Student: The target is 7,8-dihydroneopterin aldolase from Cyanobacteriota, with this sequence: MDSIQLTGIRYYGYTGYLPEERVLGQWFEVDLTIWLDLATAGQSDAIEDTFDYRGAIAAIKQLITTSKFSLIERLASAIAESVLEFPQVKQVQVRLTKVAPPIPDFTGKISIEIVRTQI

The starting nanobody is: QLQLVESGGGLVQPGGSLRLSCEASGFTVSDYAMGWYRQAPGKQRELVAYIIRIGVTYYADSVKGRFTISRDNAKNTVYLQMNSLRPEDTAIYYCAKRNRDESGKRKYYWGKGTPVTVSS

Folding the sequences together gives this model.
Amino acid sequence: MDSIQLTGIRYYGYTGYLPEERVLGQWFEVDLTIWLDLATAGQSDAIEDTFDYRGAIAAIKQLITTSKFSLIERLASAIAESVLEFPQVKQVQVRLTKVAPPIPDFTGKISIEIVRTQI
Amino acid sequence: QLQLVESGGGLVQPGGSLRLSCEASGFTVSDYAMGWYRQAPGKQRELVAYIIRIGVTYYADSVKGRFTISRDNAKNTVYLQMNSLRPEDTAIYYCAKRNRDESGKRKYYWGKGTPVTVSS
């Protein structure tokens, strides 16, 4: 099954459990894989047969910047649900990363990775 | 019971404007992805504009910059503002509701359609 990958998408947001995360916010990074049928657009060269991935980017931006969930699992799920609402999308993988989480004595990143399917 | 009632179609000259309305009953439009599709005689039904639950919109390239999808949650209505109309926009325009993915399959509910004719 064909796919489109959007990687390194960064937006600033306030999702998190810690007060520092909810008040001060942090950078989130999204890597998104979208599985869809590209064969029709590849044969027809008709723009109406393809997916405009700019809609997925807009959805990620809106969800990261306006949501204030407690858990990044919920934010990643919301991103996947919204991308799956576009007519051509069959399956998505969302990797959502806290780029620099405000945890004492911790200098790493925290990521979750989920896969969701229309079926 | 679910119902989608399109209105606002008609005959218009090239360069003109129309505003299509899709009044929904039996569900709340903001809870679902909603869209406008069109079908010209002898052609397949094609996507025109779509709005997902969180309000992000997208458009077929043939209508970008000319058409705008919106919704009014207080009136439970989805609109398609069509500006700078061309003869190739002539079609029956259908409002569509995408059902939630409870069964895992994509399923659309369609209105009856409203005809739009663009000619001099």

Tutor: The structures and binding outcomes we discuss are computed predictions, not measurements.

Student: Numbering each chain sequentially, what does the nanobody mutation A33→H do?

Tutor: A33, in CDR1, only grazes the target's E85. With histidine there, computed binding goes down sharply. The mutant has no reliable pose, but a likely explanation is that the ring needs more room than this position offers.

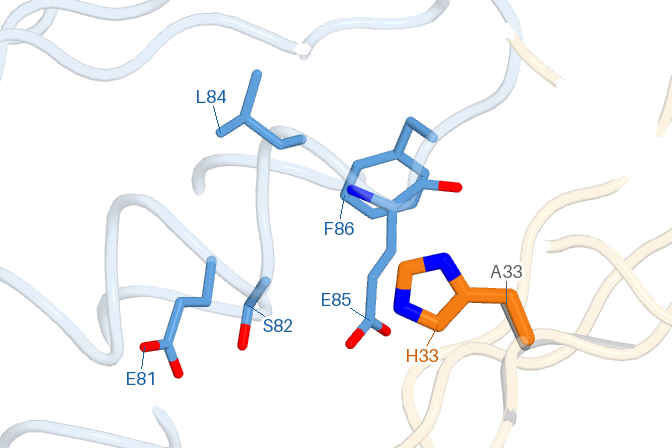
A33→H laid onto the earlier design's pose near target L84, E85 and F86, with the old side chain gray, the new one orange and target residues blue. In every panel, a dashed line is a polar contact in that particular model; only those that persist from model to model count as bonds in the text.

Student: What about I52→R?

Tutor: I52, in CDR2, rests against the target's S82, E85 and F86. This mutant ranks far worse than the baseline and cannot be placed with confidence. Arginine could in principle pair with E85, but a long, charged side chain is probably a poor substitute for compact hydrophobic packing beside F86.

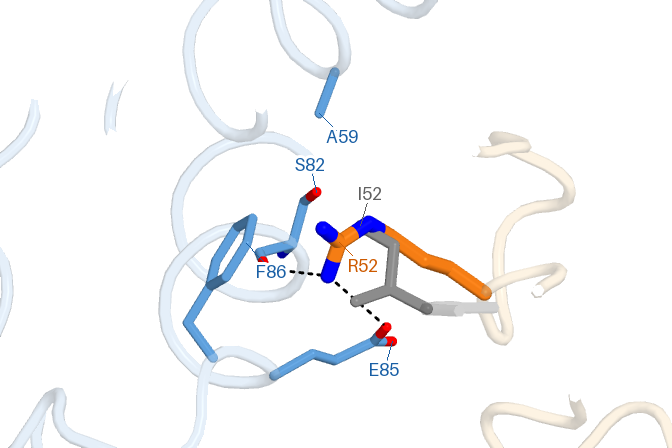
I52→R beside target S82, E85 and F86.

Student: And its neighbor, with R53→N?

Tutor: The binder's R53 packs against target E85, forms a salt bridge with it and hydrogen-bonds to it through the backbone. Asparagine is predicted to diminish binding greatly, and no dependable pose emerges. Being shorter and neutral, it cannot supply the salt bridge, which may explain the loss.

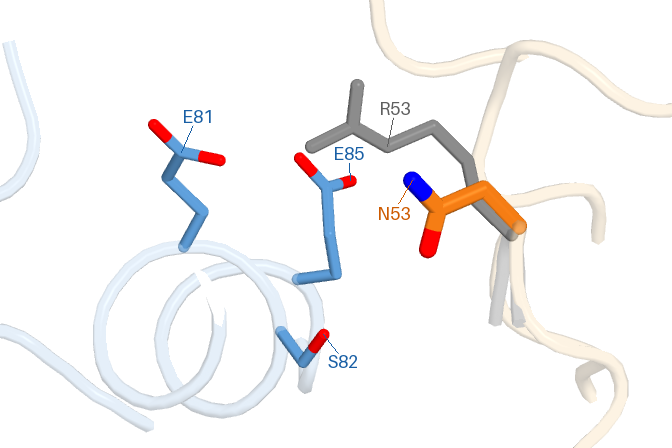
R53→N near target E81, S82 and E85.

Student: How does I54→Y fare?

Tutor: I54, also in CDR2, lies against A59 and L63 on a target helix, while its backbone hydrogen-bonds to target Q62. Computed binding goes down steeply. The mutant's placement is uncertain, though the large, rigid ring may not fit where isoleucine does.

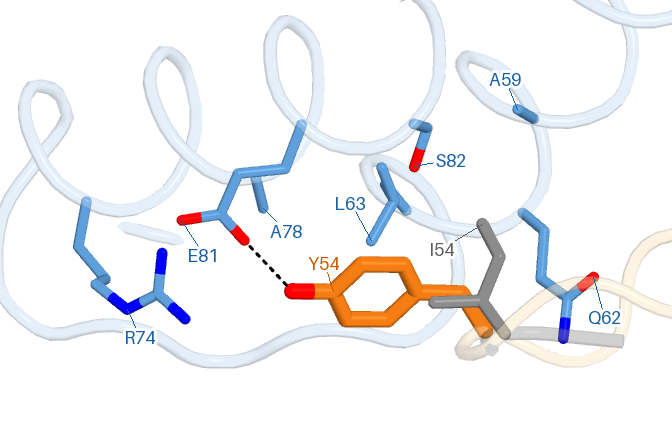
I54→Y among target A59, Q62, L63 and S82.

Student: What happens with Y50→D?

Tutor: Y50, in CDR2, hydrogen-bonds to the backbone of target E85 and leans on target P87. The mutant ranks much worse. Aspartate only brushes the target's E85, F86 and P87, and the binder's R98 loses its packing on E85 and its hydrogen bond to target Q118. Aspartate is probably too short to replace the ring, and it brings negative charge near a glutamate.

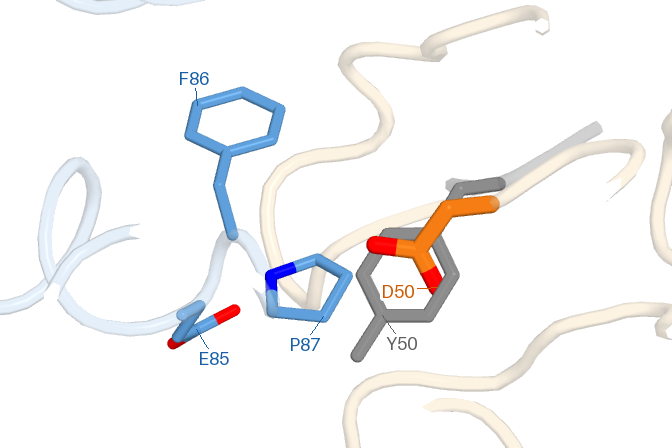
Y50→D beside target E85, F86 and P87.

Student: Back at position 54, what does I54→S do?

Tutor: It replaces the isoleucine lying against target A59 and L63, and is predicted to diminish binding severely. There is no trustworthy pose to inspect, but small, polar serine would presumably leave that hydrophobic patch uncovered.

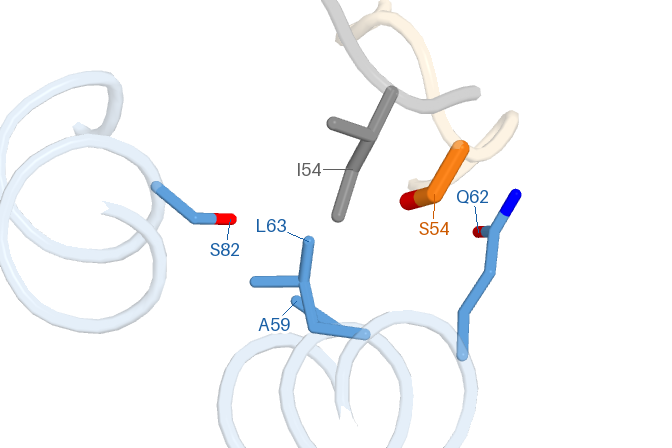
I54→S near target A59, Q62 and L63.

Student: How about R98→Q?

Tutor: R98, in CDR3, packs against target E85 and hydrogen-bonds to the target's Q118 and L84 backbone. Computed binding goes up, so this mutant becomes the baseline. Glutamine still packs against E85 and now hydrogen-bonds to its backbone. Elsewhere, the binder's Y58 gains packing on target F51 and a hydrogen bond to the backbone of target D52. The shorter side chain may let the nanobody settle more comfortably, even though it gives up a positive charge near E85.

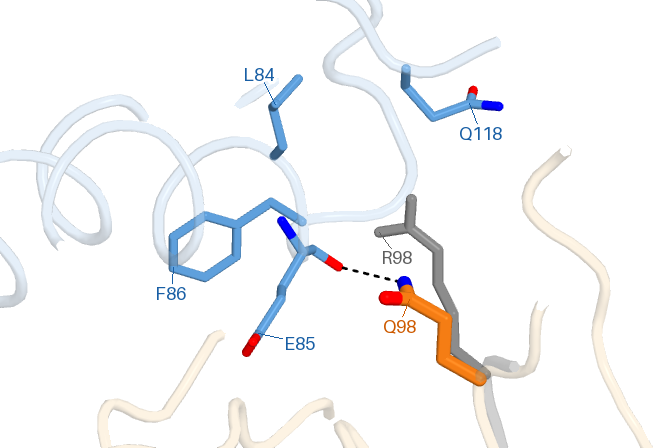
R98→Q with target L84, E85, F86 and Q118.

Student: With Q98 carried forward, what does A33→D do?

Tutor: In this baseline, the binder's A33 packs against target E85. The mutant ranks far worse, and its pose is unresolved. Repulsion from E85 could contribute, but since histidine also does badly, the simpler inference is that this position needs a small, nonpolar side chain.

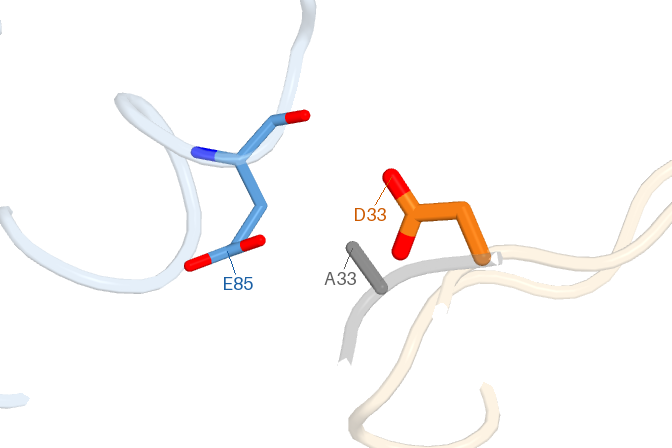
A33→D next to target E85.

Student: What about R106→I?

Tutor: R106, in CDR3, hydrogen-bonds to the target backbone at L84, F86, P87 and V89, and packs against target P87 and Q118. Computed binding goes down. Isoleucine retains only the Q118 packing, and the binder's Y58 loses its packing on target F51 and its bond to target D52. The likely cost is arginine's guanidinium group, which is well suited to donating hydrogen bonds to clustered backbone carbonyls.

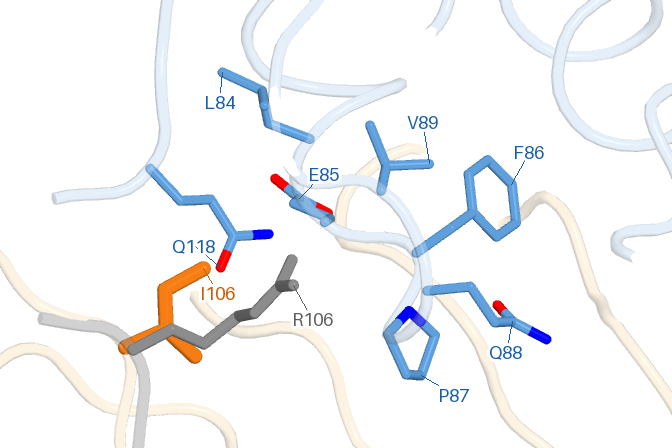
R106→I near target L84, F86, P87, V89 and Q118.

Student: And an aromatic residue there, R106→Y?

Tutor: This replaces the same arginine, bonded along the target backbone between L84 and V89. It is predicted to diminish binding greatly. Tyrosine hydrogen-bonds to the L84 backbone and packs against target Q118, while the binder's Y58 loses its bond to target D52. A hydroxyl on a rigid ring apparently cannot reproduce arginine's network.

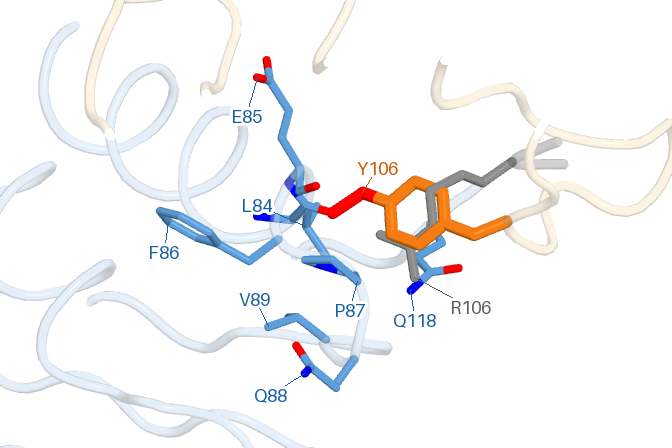
R106→Y near target L84, P87 and Q118.

Student: How does R106→V compare?

Tutor: Again the arginine that grips the backbone around target P87 is removed, and the mutant ranks worse than the baseline. Valine touches only target Q118, and the binder's Q98 stops packing against target E85. Each of these replacements points to the value of arginine's hydrogen bonds, although the contacts do not explain why tyrosine costs the most.

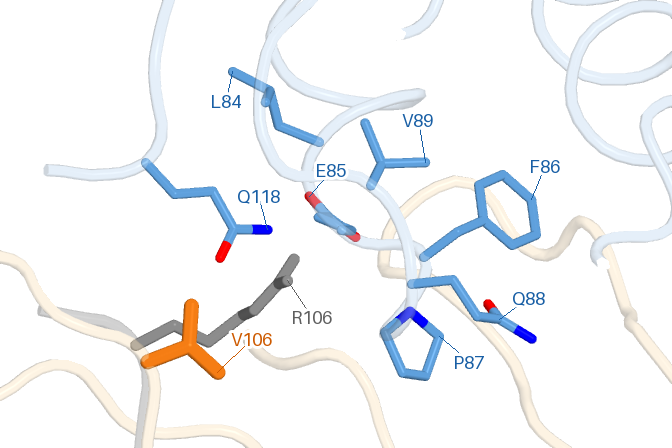
R106→V near target E85, P87 and Q118.

Student: What does Y58→Q do?

Tutor: Y58, in CDR2, packs against the target's F51, D52 and F86, and hydrogen-bonds to its Q88 and D52 backbone. The mutation is predicted to boost binding, and it joins Q98 in the baseline. Glutamine keeps the F86 packing and the Q88 bond. Meanwhile, binder I54 gains packing on target Q62, and binder V56 on target F86. A slimmer, flexible side chain may help the rest of CDR2 sit closer, even while touching less of the target itself.

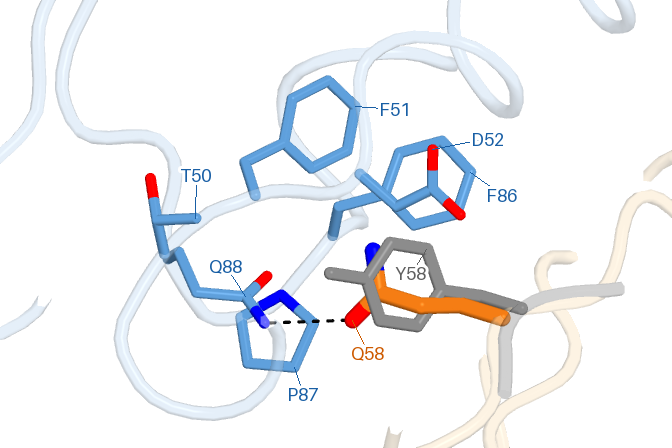
Y58→Q among target F51, D52, F86 and Q88.

Student: What does I54→S do on this new baseline?

Tutor: I54 now packs against target A59, Q62 and L63, with its backbone still bonded to Q62. Computed binding again goes down sharply. Serine keeps only the backbone bond, although the binder's Q58 gains packing on target F51 and a hydrogen bond to the backbone of target D52. Together with the tyrosine result, this suggests that the helix favors a medium-sized hydrophobic side chain here.

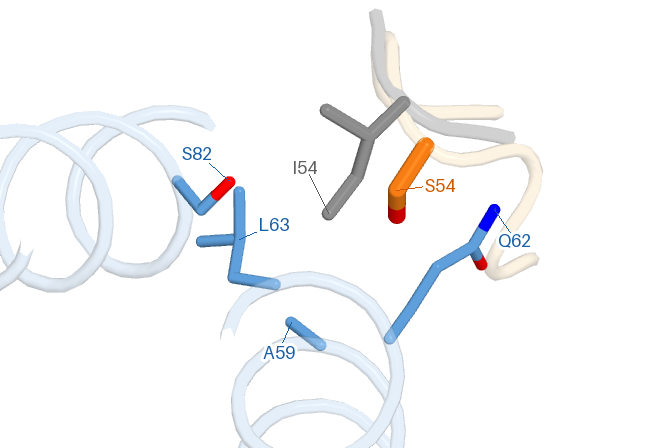
I54→S beside target A59, Q62, L63 and S82.

Student: And N99→D?

Tutor: N99, in CDR3, has no lasting contact with the target. The mutant ranks about the same, so the baseline keeps asparagine. Aspartate does not engage the target either, which probably explains why the added charge matters so little.

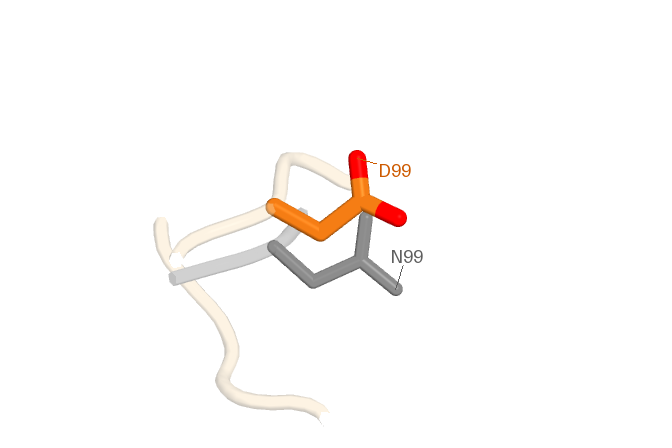
N99→D, with no target residue close enough to be drawn.

Student: What about V56→I?

Tutor: V56, in CDR2, sits against the target's G55, A58, A59 and F86. Computed binding is essentially unchanged, and valine stays. Isoleucine touches the same residues, and the binder's Q58 gains packing on target F51. The site seems to accept a slightly larger branched side chain without rewarding it.

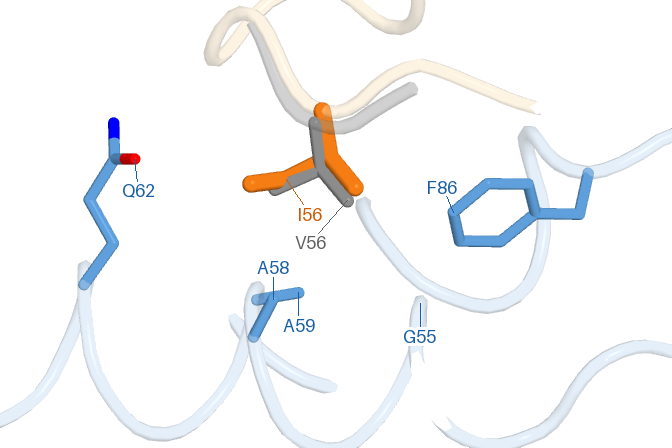
V56→I beside target G55, A58, A59 and F86.

Student: How does Y50→K fare?

Tutor: Y50 now packs against target F86 and P87 and hydrogen-bonds to the backbone of target E85. The mutant ranks far worse. Lysine keeps only the P87 contact. Binder R106 gains a hydrogen bond to target Q118, but binder I54, V56 and Q98 lose their packing on target Q62, F86 and E85, respectively. With both aspartate and lysine doing badly, tyrosine's ring and hydroxyl probably matter more here than any charge.

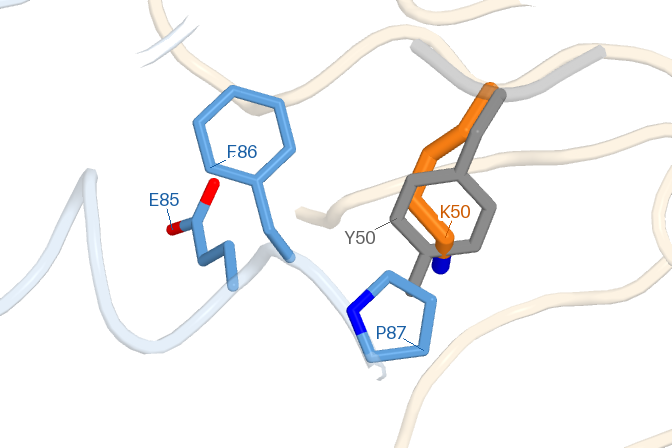
Y50→K near target E85, F86 and P87.

Student: Which design ranks best overall?

Tutor: The one carrying R98→Q and Y58→Q, which ranks far better than the start and has a confidently predicted interface. Its sequence is: QLQLVESGGGLVQPGGSLRLSCEASGFTVSDYAMGWYRQAPGKQRELVAYIIRIGVTQYADSVKGRFTISRDNAKNTVYLQMNSLRPEDTAIYYCAKQNRDESGKRKYYWGKGTPVTVSS

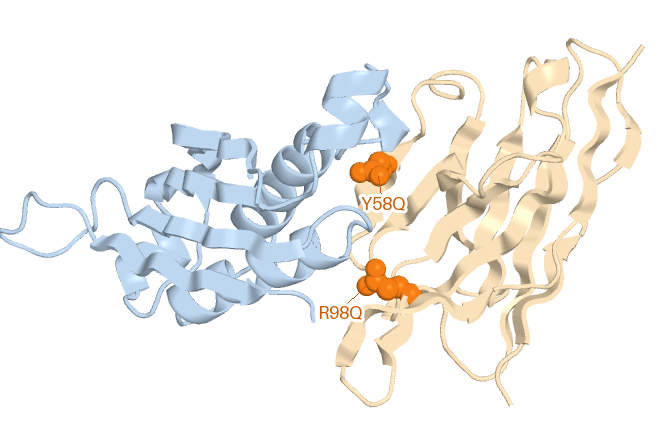
The whole final complex, with the target pale blue, the binder pale orange and the side chains changed by R98→Q and Y58→Q as orange spheres.

Student: So what does this target want from a binder?

Tutor: The predictions favor a binder that surrounds the target's E85, F86 and P87 and covers the nearby helix bearing A59 and L63. On the nanobody, that means arginine at 53 for a salt bridge to E85, tyrosine at 50 for packing and a hydrogen bond, and arginine at 106 to bond along the target backbone. It also means branched hydrophobic side chains, with isoleucine at 52 and 54 and either valine or isoleucine at 56. Glutamine is preferred to the larger starting residues at 58 and 98, and alanine suits 33, while 99 tolerates aspartate.

The predictions argue against bulk or charge at 33, charged residues at 50 or 52, and a small polar or large aromatic side chain at 54. They also disfavor giving up the arginines at 53 and 106, whose reach and polar contacts appear hard to replace.